# Substitutions in an antibody Fv directed at a Bacteroidota general stress protein

The target was a general stress protein from Bacteroidota, or possibly one domain of it. The site comprised a helical stretch and its neighbouring loops, and the binder was an antibody Fv.

Target sequence: MNWIPLTSENQLQEIITGSAEAPVMIFKHSTRCSISSTALSRLERNWNESEMAIKTVYLDLLAYRPVSAQIENLLHVEHQSPQAILIKNGKSIWDGSHYDIQYDAIKKALGK

Starting Fv: VH: QITLKESGPTLVKPTQTLTLTCTVSGFSLSEYAVHWIRQPPGKALEWLGVIDPEGKKFYNAAFMSRLTITKDNSKNQVVLTMNNMDPVDTATYYCARIGEDSFAFAYWGQGTLVTVSS VL: DIQMTQSPSSLSASVGDRVTITCKASQDVDDLLAWYQQKPGKAPKLLIYDASNRATGVPDRFSGSGYGTDFTFTISSLQPEDIATYFCQQTKGLPFTFGQGTKLEIK

Computed backbone of the complex, before any changes:
Amino acid sequence: MNWIPLTSENQLQEIITGSAEAPVMIFKHSTRCSISSTALSRLERNWNESEMAIKTVYLDLLAYRPVSAQIENLLHVEHQSPQAILIKNGKSIWDGSHYDIQYDAIKKALGK
Amino acid sequence: QITLKESGPTLVKPTQTLTLTCTVSGFSLSEYAVHWIRQPPGKALEWLGVIDPEGKKFYNAAFMSRLTITKDNSKNQVVLTMNNMDPVDTATYYCARIGEDSFAFAYWGQGTLVTVSS
Amino acid sequence: DIQMTQSPSSLSASVGDRVTITCKASQDVDDLLAWYQQKPGKAPKLLIYDASNRATGVPDRFSGSGYGTDFTFTISSLQPEDIATYFCQQTKGLPFTFGQGTKLEIK
């Protein structure tokens, strides 16, 4: 997987707008949390690029708290840590936190 | 050295509340979740629930009406409370932590047998 | 909930034998499957995680394989100290669920 780091509110706006062309997934990562690290690792290991050619975006929750808050405001998704959010046409179409962050769930949400 | 140790009463009467404490060492409750798992004699392990580093709790639906998990990070303690105990709740109770690389349980307490009888 | 079913429930083998235990999940768990050894009166010991990875300090005679719903645990050459109950666990989602166990005895 090729992660795009999300580090600013302007970049977030570009990602949301760009989701009209192709779906985007944002992974909100808590870098000091073992649940977050394990969820990320198992997602990466099970990710099949031939099935899931979508943009994958990574947010460091501890470093970029204002960006995390703006995700909640713009996408209307209650904050969780860790959290994955699937965006299509400028809207959240799926989100999962903790143990619900699973490749199969994201694939199903995209109709794949 | 990572350790977990369960402590609390070993005999409980039906309808009473069980309280068990897991005391941890060698890791921080701000970084790792602690799970509670039980094993009735001669039967499969049953996952009860978990408290995550930020205090969020997840319970097995079969037990969630009578189950509470709390923690105190400064004391290195995680507490299981289970109301309305019944003889079928007789089991060895474990606290456990995942390994560094998976959601598999690499570290277990020694377990404590809790007997529920009149 | 994802149900885990092991086969066989018990088995008896000689030192040096190859031993195979299987685990079936009621739905797809990818490779998110662990194997444990448990001796009487002791806590479980993790042997295998993510279907095929040996945990730290676990001898090479223990191995695992599988993906999806069908998983195999193998002891390549049984040793006397391997007398125990062995069980699988799916690690894909909550609630985590465990197989009923396979009791292994030495002839």

Binder residues carry the prefix H: (heavy chain) or L: (light chain), and target residues carry none. Numbering runs sequentially along each chain and follows no antibody convention. Nothing was measured in the laboratory: every structure and every effect was a computational prediction. A script chose the substitutions, and each candidate was compared with its parent, the best design at that point.

## L:L32Y

In the starting design, L:L32 of CDR-L1 rested against R42. The sequence containing L:L32Y was predicted to bind more tightly and became the parent. Tyrosine kept that contact, reached N46, and formed hydrogen bonds to N46 and the R42 backbone. A longer side chain with a hydroxyl tip probably suited this polar part of the helix.

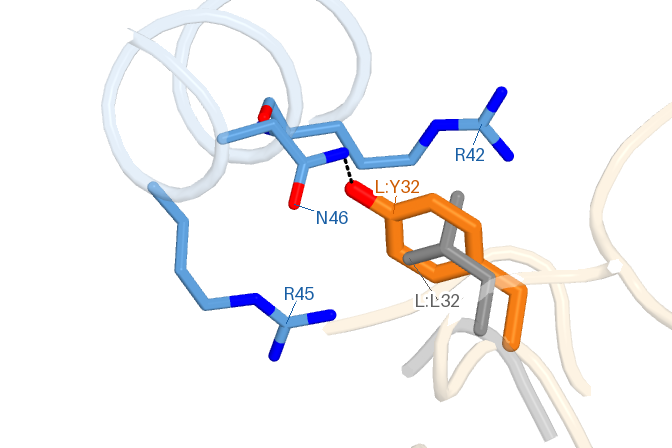
L:L32Y beside R42, R45 and N46, with the old side chain in gray, the new one in orange and target residues in blue. Only one of the repeated predictions is pictured each time, with dashes for its possible hydrogen bonds; the text counts only contacts that most of the models share.

## H:P53D

H:P53, in CDR-H2, lay against C33 and I35. In predicted binding, the parent had the advantage over H:P53D. Aspartate retained only the C33 contact. A charge beside these nonpolar residues may have been costly, as may the loss of proline's rigidity.

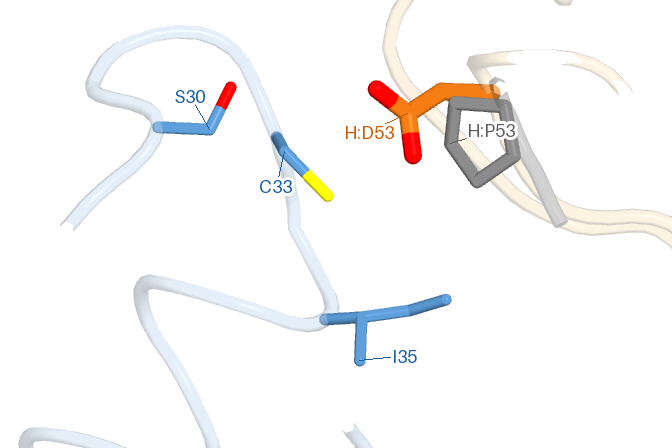
H:P53D with target residues S30, C33 and I35.

## H:E31H and H:F58N

This candidate combined H:E31H in CDR-H1 with H:F58N in CDR-H2. The glutamate had formed a salt bridge with R32 and backbone hydrogen bonds with S34, while the phenylalanine had covered H98 and Y99. The pair left the modelled hold on the target looser.

Histidine only grazed R32, C33 and S34, and asparagine made no stable contact. Neighbouring binder residues lost contacts with I35, C33 and Q80, although L:Y67 gained a hydrogen bond to N46. Either substitution could have been responsible.

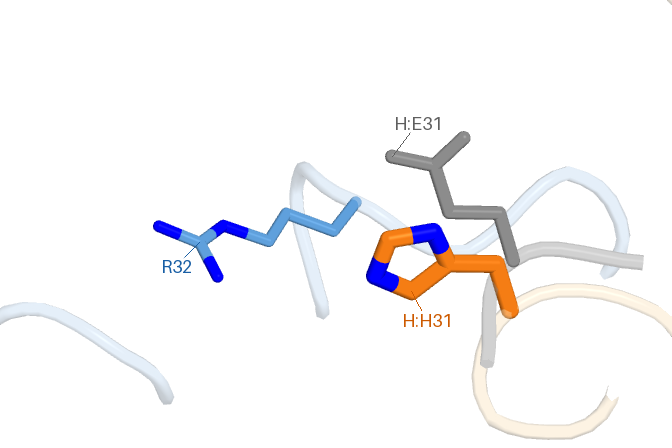
H:E31H with target residue R32.

## H:A33Y

The methyl group of H:A33, in CDR-H1, sat against I35. Adding H:A33Y was expected to make binding far weaker. Tyrosine touched I35, H98 and Y99 and hydrogen-bonded to H98, but packing was lost between H:P53 and C33 and between L:Y32 and N46. The ring probably needed more room than was available and displaced the surrounding interface.

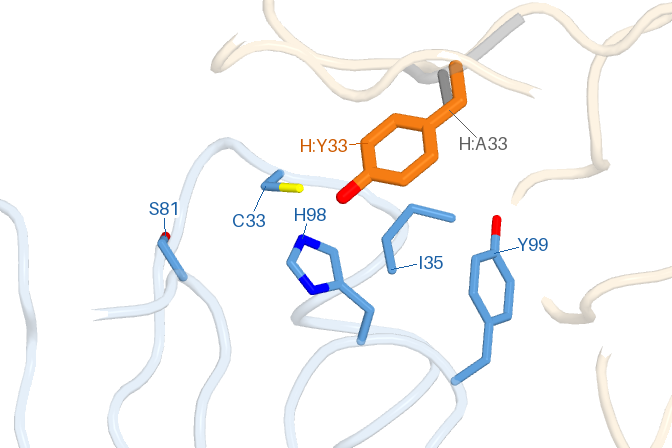
H:A33Y among C33, I35, S81, H98 and Y99.

## H:F58G

H:F58G removed the ring that lay against H98 and Y99. With the binder carrying it, predicted affinity fell. Glycine had no lasting contact with the target, while H:H35 gained a hydrogen bond to Y99 and H:F103 reached A39. These gains apparently could not replace the aromatic packing.

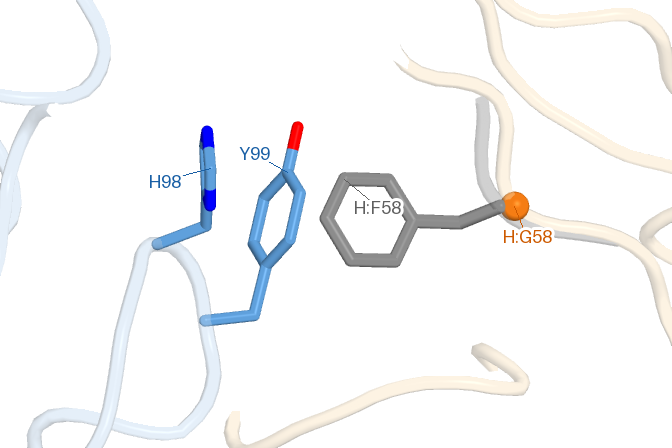
H:F58G with target residues H98 and Y99.

## H:A33I

H:A33I put a branched aliphatic side chain where alanine had met I35. The calculations indicated that it strongly disfavored complex formation. Isoleucine still touched I35, and contacts appeared from H:H35 to Y99 and from H:F103 to A39. However, the same packing against C33 and N46 disappeared as with H:A33Y. That such different residues behaved alike suggested a limit on size.

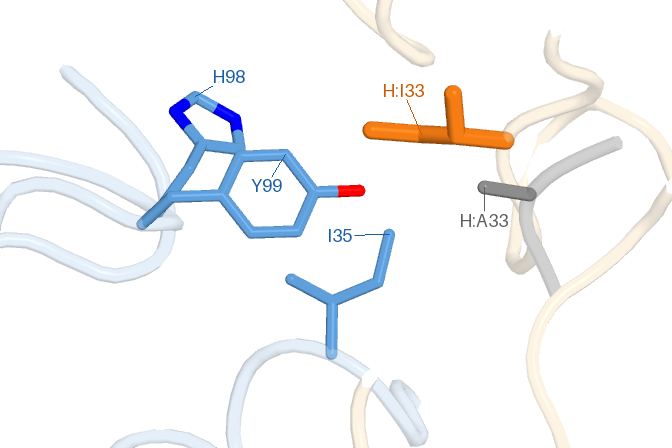
H:A33I beside I35, H98 and Y99.

## H:D101L

H:D101, in CDR-H3, had no consistent partner on the target. The sequence containing H:D101L bound more tightly in the prediction and became the parent, retaining L:L32Y. Leucine settled against S37 and S41, while L:Y32 lost its packing against N46. The benefit could have come from the new contacts or from removing an unpaired charge near the interface.

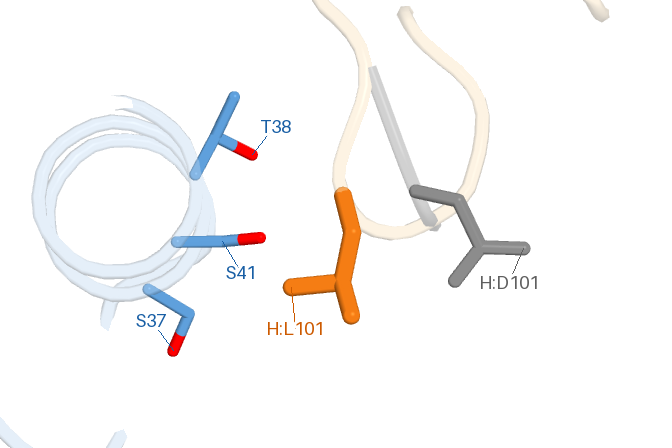
H:D101L with target residues S37, T38 and S41.

## H:L101G

H:L101G deleted the side chain that now met S37 and S41. Candidate and parent were roughly tied in computed binding, and leucine was kept. Glycine made only glancing contact with T38 and S41. The earlier gain therefore probably owed more to the removal of aspartate than to leucine's packing.

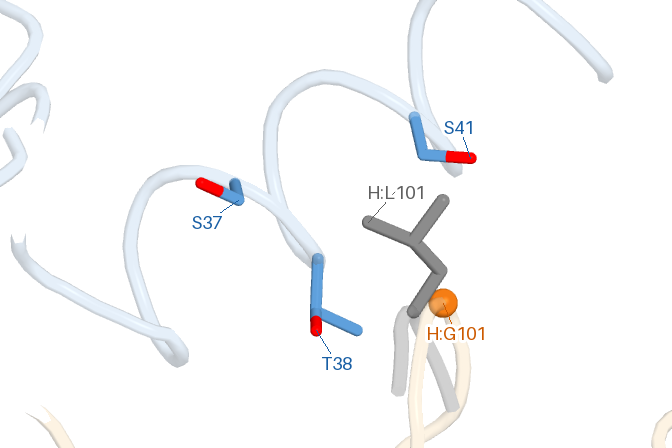
H:L101G with target residues S37, T38 and S41.

## L:L94Q

L:L94, in CDR-L3, leaned on Y99. L:L94Q left the predicted hold on the target much looser. Glutamine still touched Y99, and the only contact lost was between H:L101 and S37, which hardly explained so large an effect. A polar amide, costly to strip of water, may have been a poor partner for the ring.

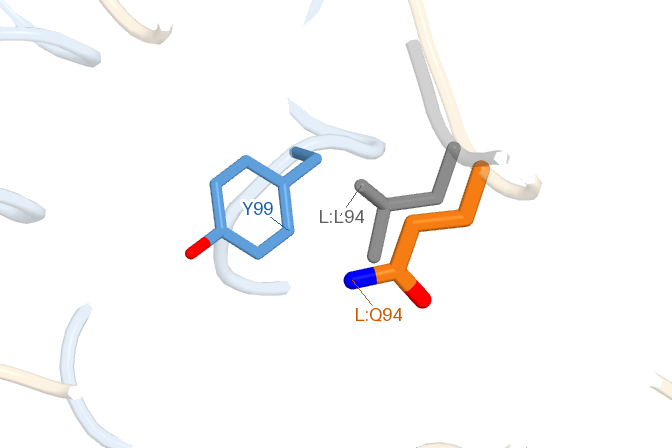
L:L94Q beside target residue Y99.

## H:F58M

H:F58M exchanged the ring adjoining H98 and Y99 for a flexible hydrophobic chain. The substitution was expected to weaken binding greatly. Methionine nevertheless touched both residues, although H:L101 lost S37. A flat, rigid ring seemed to matter here, but the contacts did not explain why methionine fared worse than glycine.

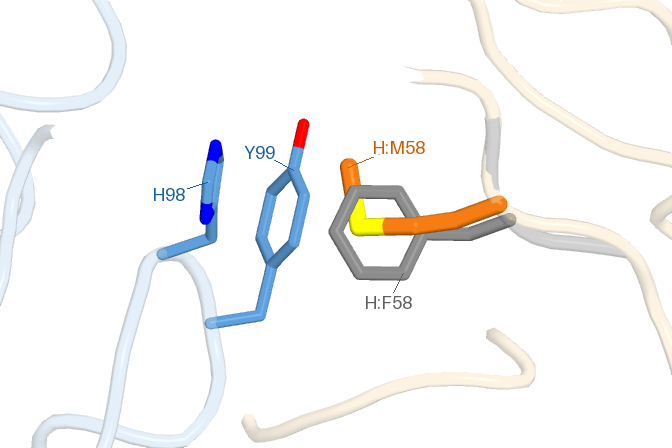
H:F58M with target residues H98 and Y99.

## H:D52L

H:D52, in CDR-H2, lay against H98 and hydrogen-bonded to it. When the binder carried H:D52L, its computed affinity fell sharply. Leucine touched I35 and H98 but could not form that bond. Nearby, H:K56 gained contact with H98, H:P53 lost I35, and H:E54 lost a hydrogen bond to S81. H98 probably needed a polar partner at this position.

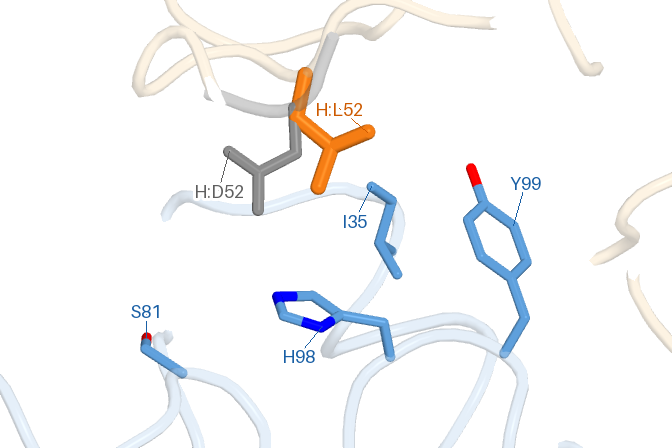
H:D52L among I35, S81, H98 and Y99.

## H:I98T and L:D30V

H:I98T in CDR-H3 was paired with L:D30V in CDR-L1. The isoleucine had only brushed S34 and T38, and the aspartate had sat near the like-charged D104. The calculations indicated that the pair favored complex formation, and both substitutions were carried forward into the parent.

Threonine made no stable contact and valine scarcely reached N46. H:P53 also lost I35, and L:Y32 lost its bond to the R42 backbone. Relief of repulsion from D104 was a plausible explanation, but neither substitution was examined alone.

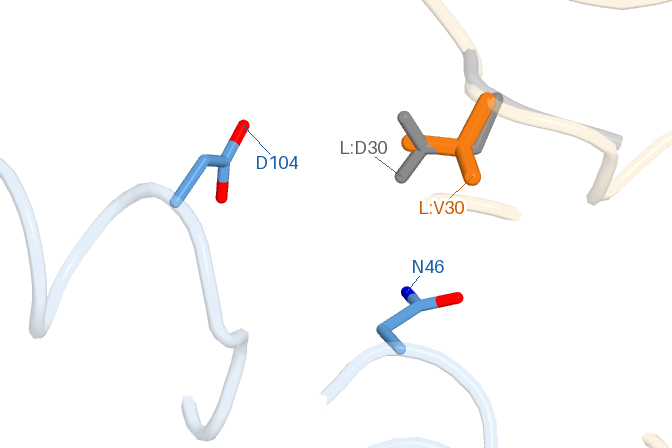
L:D30V with target residues N46 and D104.

## H:P53Y and L:F96Y

H:P53Y replaced the proline resting on C33, and L:F96Y altered a CDR-L3 ring resting on Y99. The sequence containing both was predicted to bind more loosely. H:Y53 kept the C33 contact and hydrogen-bonded to S30 and S81, but L:Y96 nearly lost Y99 and H:A33 parted from I35. The lost packing may have outweighed the new bonds, though the effects of the substitutions could not be separated.

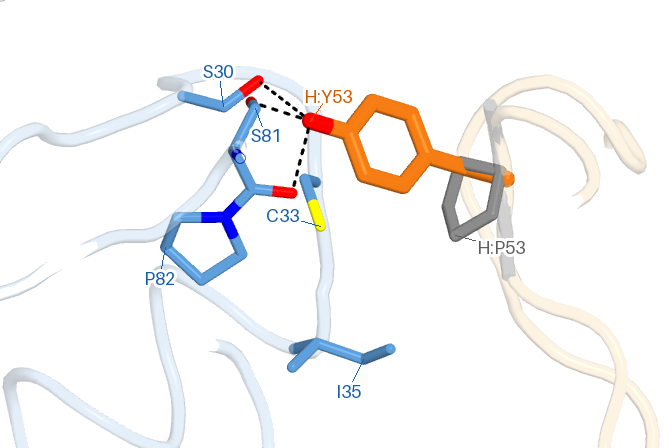
H:P53Y among S30, C33, I35, S81 and P82.

## H:S102G and L:D50T

H:S102G changed a CDR-H3 serine that skimmed T38, and L:D50T changed a CDR-L2 aspartate that lay against R45 in a salt bridge. In modelled binding, the advantage went to the parent. Glycine still skimmed T38, threonine was only marginally in touch with R45, and H:L101 lost S37 and S41. The missing salt bridge was a likely cause, but a more flexible CDR-H3 could also have contributed.

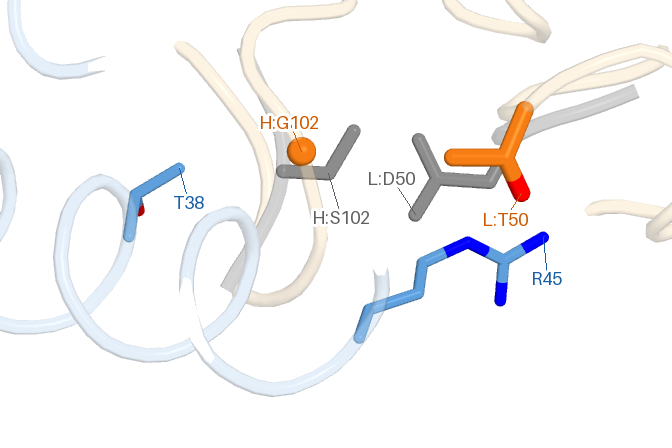
L:D50T and H:S102G with target residues T38 and R45.

## H:E54I

In this parent, H:E54 of CDR-H2 made only faint contact with S81. H:E54I left the predicted hold about as it was and was not adopted. Isoleucine found no regular partner, suggesting that the position was peripheral.

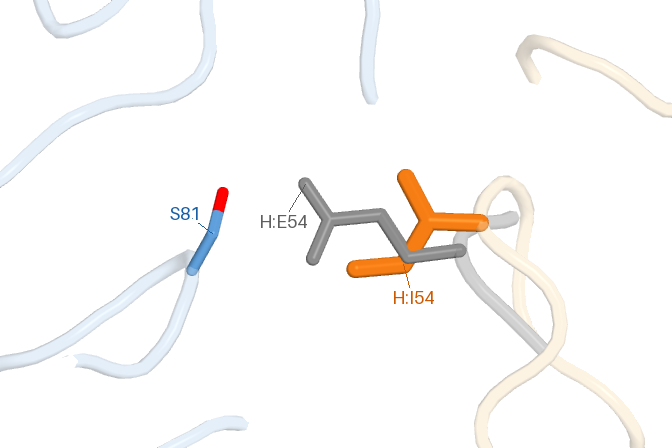
H:E54I beside target residue S81.

## L:L94I

L:L94I replaced the leucine next to Y99 with its isomer. It was expected to make little difference to binding, and leucine was retained. Isoleucine preserved the Y99 contact. Set against L:L94Q, this implied that nonpolar character mattered more than the exact branching.

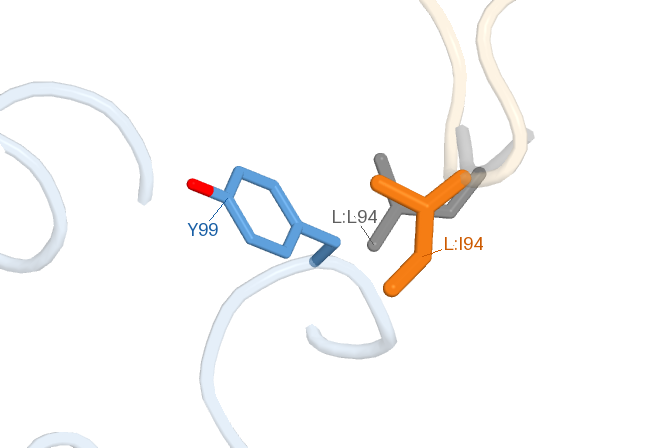
L:L94I beside target residue Y99.

## H:K56Q

H:K56, in CDR-H2, hydrogen-bonded to Q80. With H:K56Q in the binder, predicted affinity held roughly steady, and the parent stood. Glutamine also bonded to Q80, while L:D50 lost its packing against R45. The positive charge of lysine thus appeared dispensable.

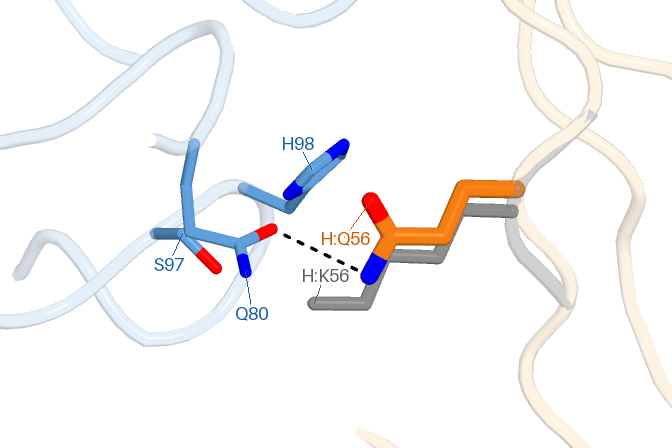
H:K56Q with target residues Q80, S97 and H98.

## H:S102N and H:F103Y

H:S102N and H:F103Y changed adjacent CDR-H3 residues: the serine at the edge of T38, and a phenylalanine nestled among I35, T38, R42 and Y99. The calculations indicated that the pair was about neutral toward complex formation, and it was not kept.

Asparagine remained at the edge of T38. Tyrosine kept the T38, R42 and Y99 contacts and traded packing against I35 for a hydrogen bond to its backbone. The conserved ring probably did much the same work, although opposing effects of the substitutions could not be excluded.

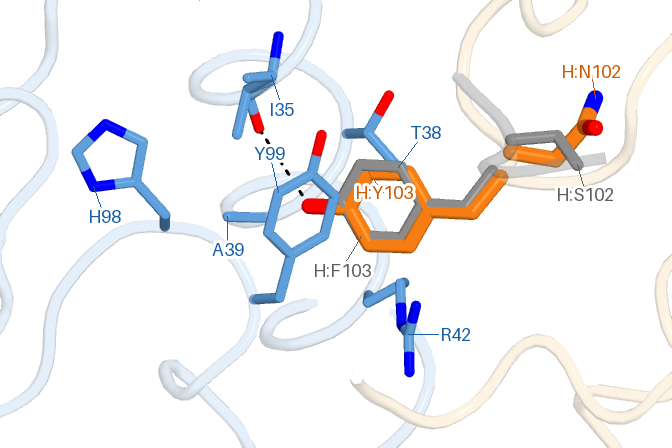
H:F103Y and H:S102N among I35, T38, A39, R42, H98 and Y99.

## The design carrying L:D30V, L:L32Y, H:I98T and H:D101L

The best design overall carried these four substitutions. It was predicted to bind far better than the starting Fv, and its interface was modelled with confidence.

Final Fv: VH: QITLKESGPTLVKPTQTLTLTCTVSGFSLSEYAVHWIRQPPGKALEWLGVIDPEGKKFYNAAFMSRLTITKDNSKNQVVLTMNNMDPVDTATYYCARTGELSFAFAYWGQGTLVTVSS VL: DIQMTQSPSSLSASVGDRVTITCKASQDVVDYLAWYQQKPGKAPKLLIYDASNRATGVPDRFSGSGYGTDFTFTISSLQPEDIATYFCQQTKGLPFTFGQGTKLEIK

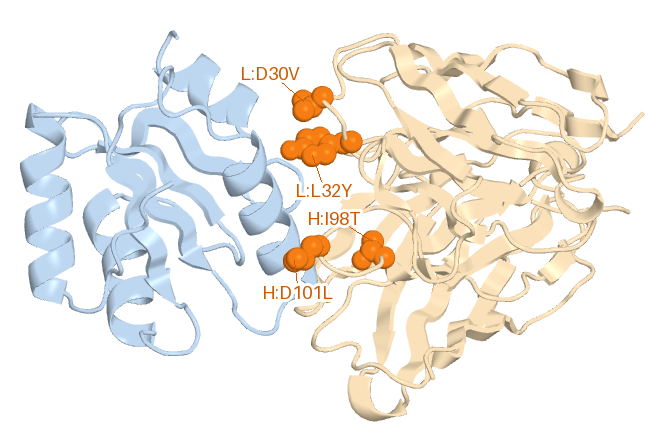
The whole final complex, with the target in pale blue, the binder in pale orange and the side chains that differ from the start as orange spheres.

The predictions favored a closely fitted, largely nonpolar centre around I35, H98 and Y99. This meant an aromatic ring at H:58, a residue as small as alanine at H:33, and leucine or isoleucine at L:94, with aspartate at H:52 as a polar partner for H98. Proline at H:53 and the rings at H:103 and L:96 completed this surface, although those rings were varied only in paired substitutions.

Along the helix, the predictions favored tyrosine at L:32 for R42 and N46, and an uncharged residue at H:101. Less directly, they supported an acid at L:50 facing R45 and a neutral residue at L:30 near D104. H:54 and H:56 tolerated the replacements tried. The backbone of H:E31 held S34, and L:D31 and L:K92 formed salt bridges with R45 and D104 respectively, but these contributions were not isolated.

The changes to avoid, on this computed evidence, were bulk at H:33, loss of the ring at H:58, leucine at H:52, glutamine at L:94, and aspartate at H:53 or H:101. Side chains of suitable size and polarity were favored over those that merely added contacts.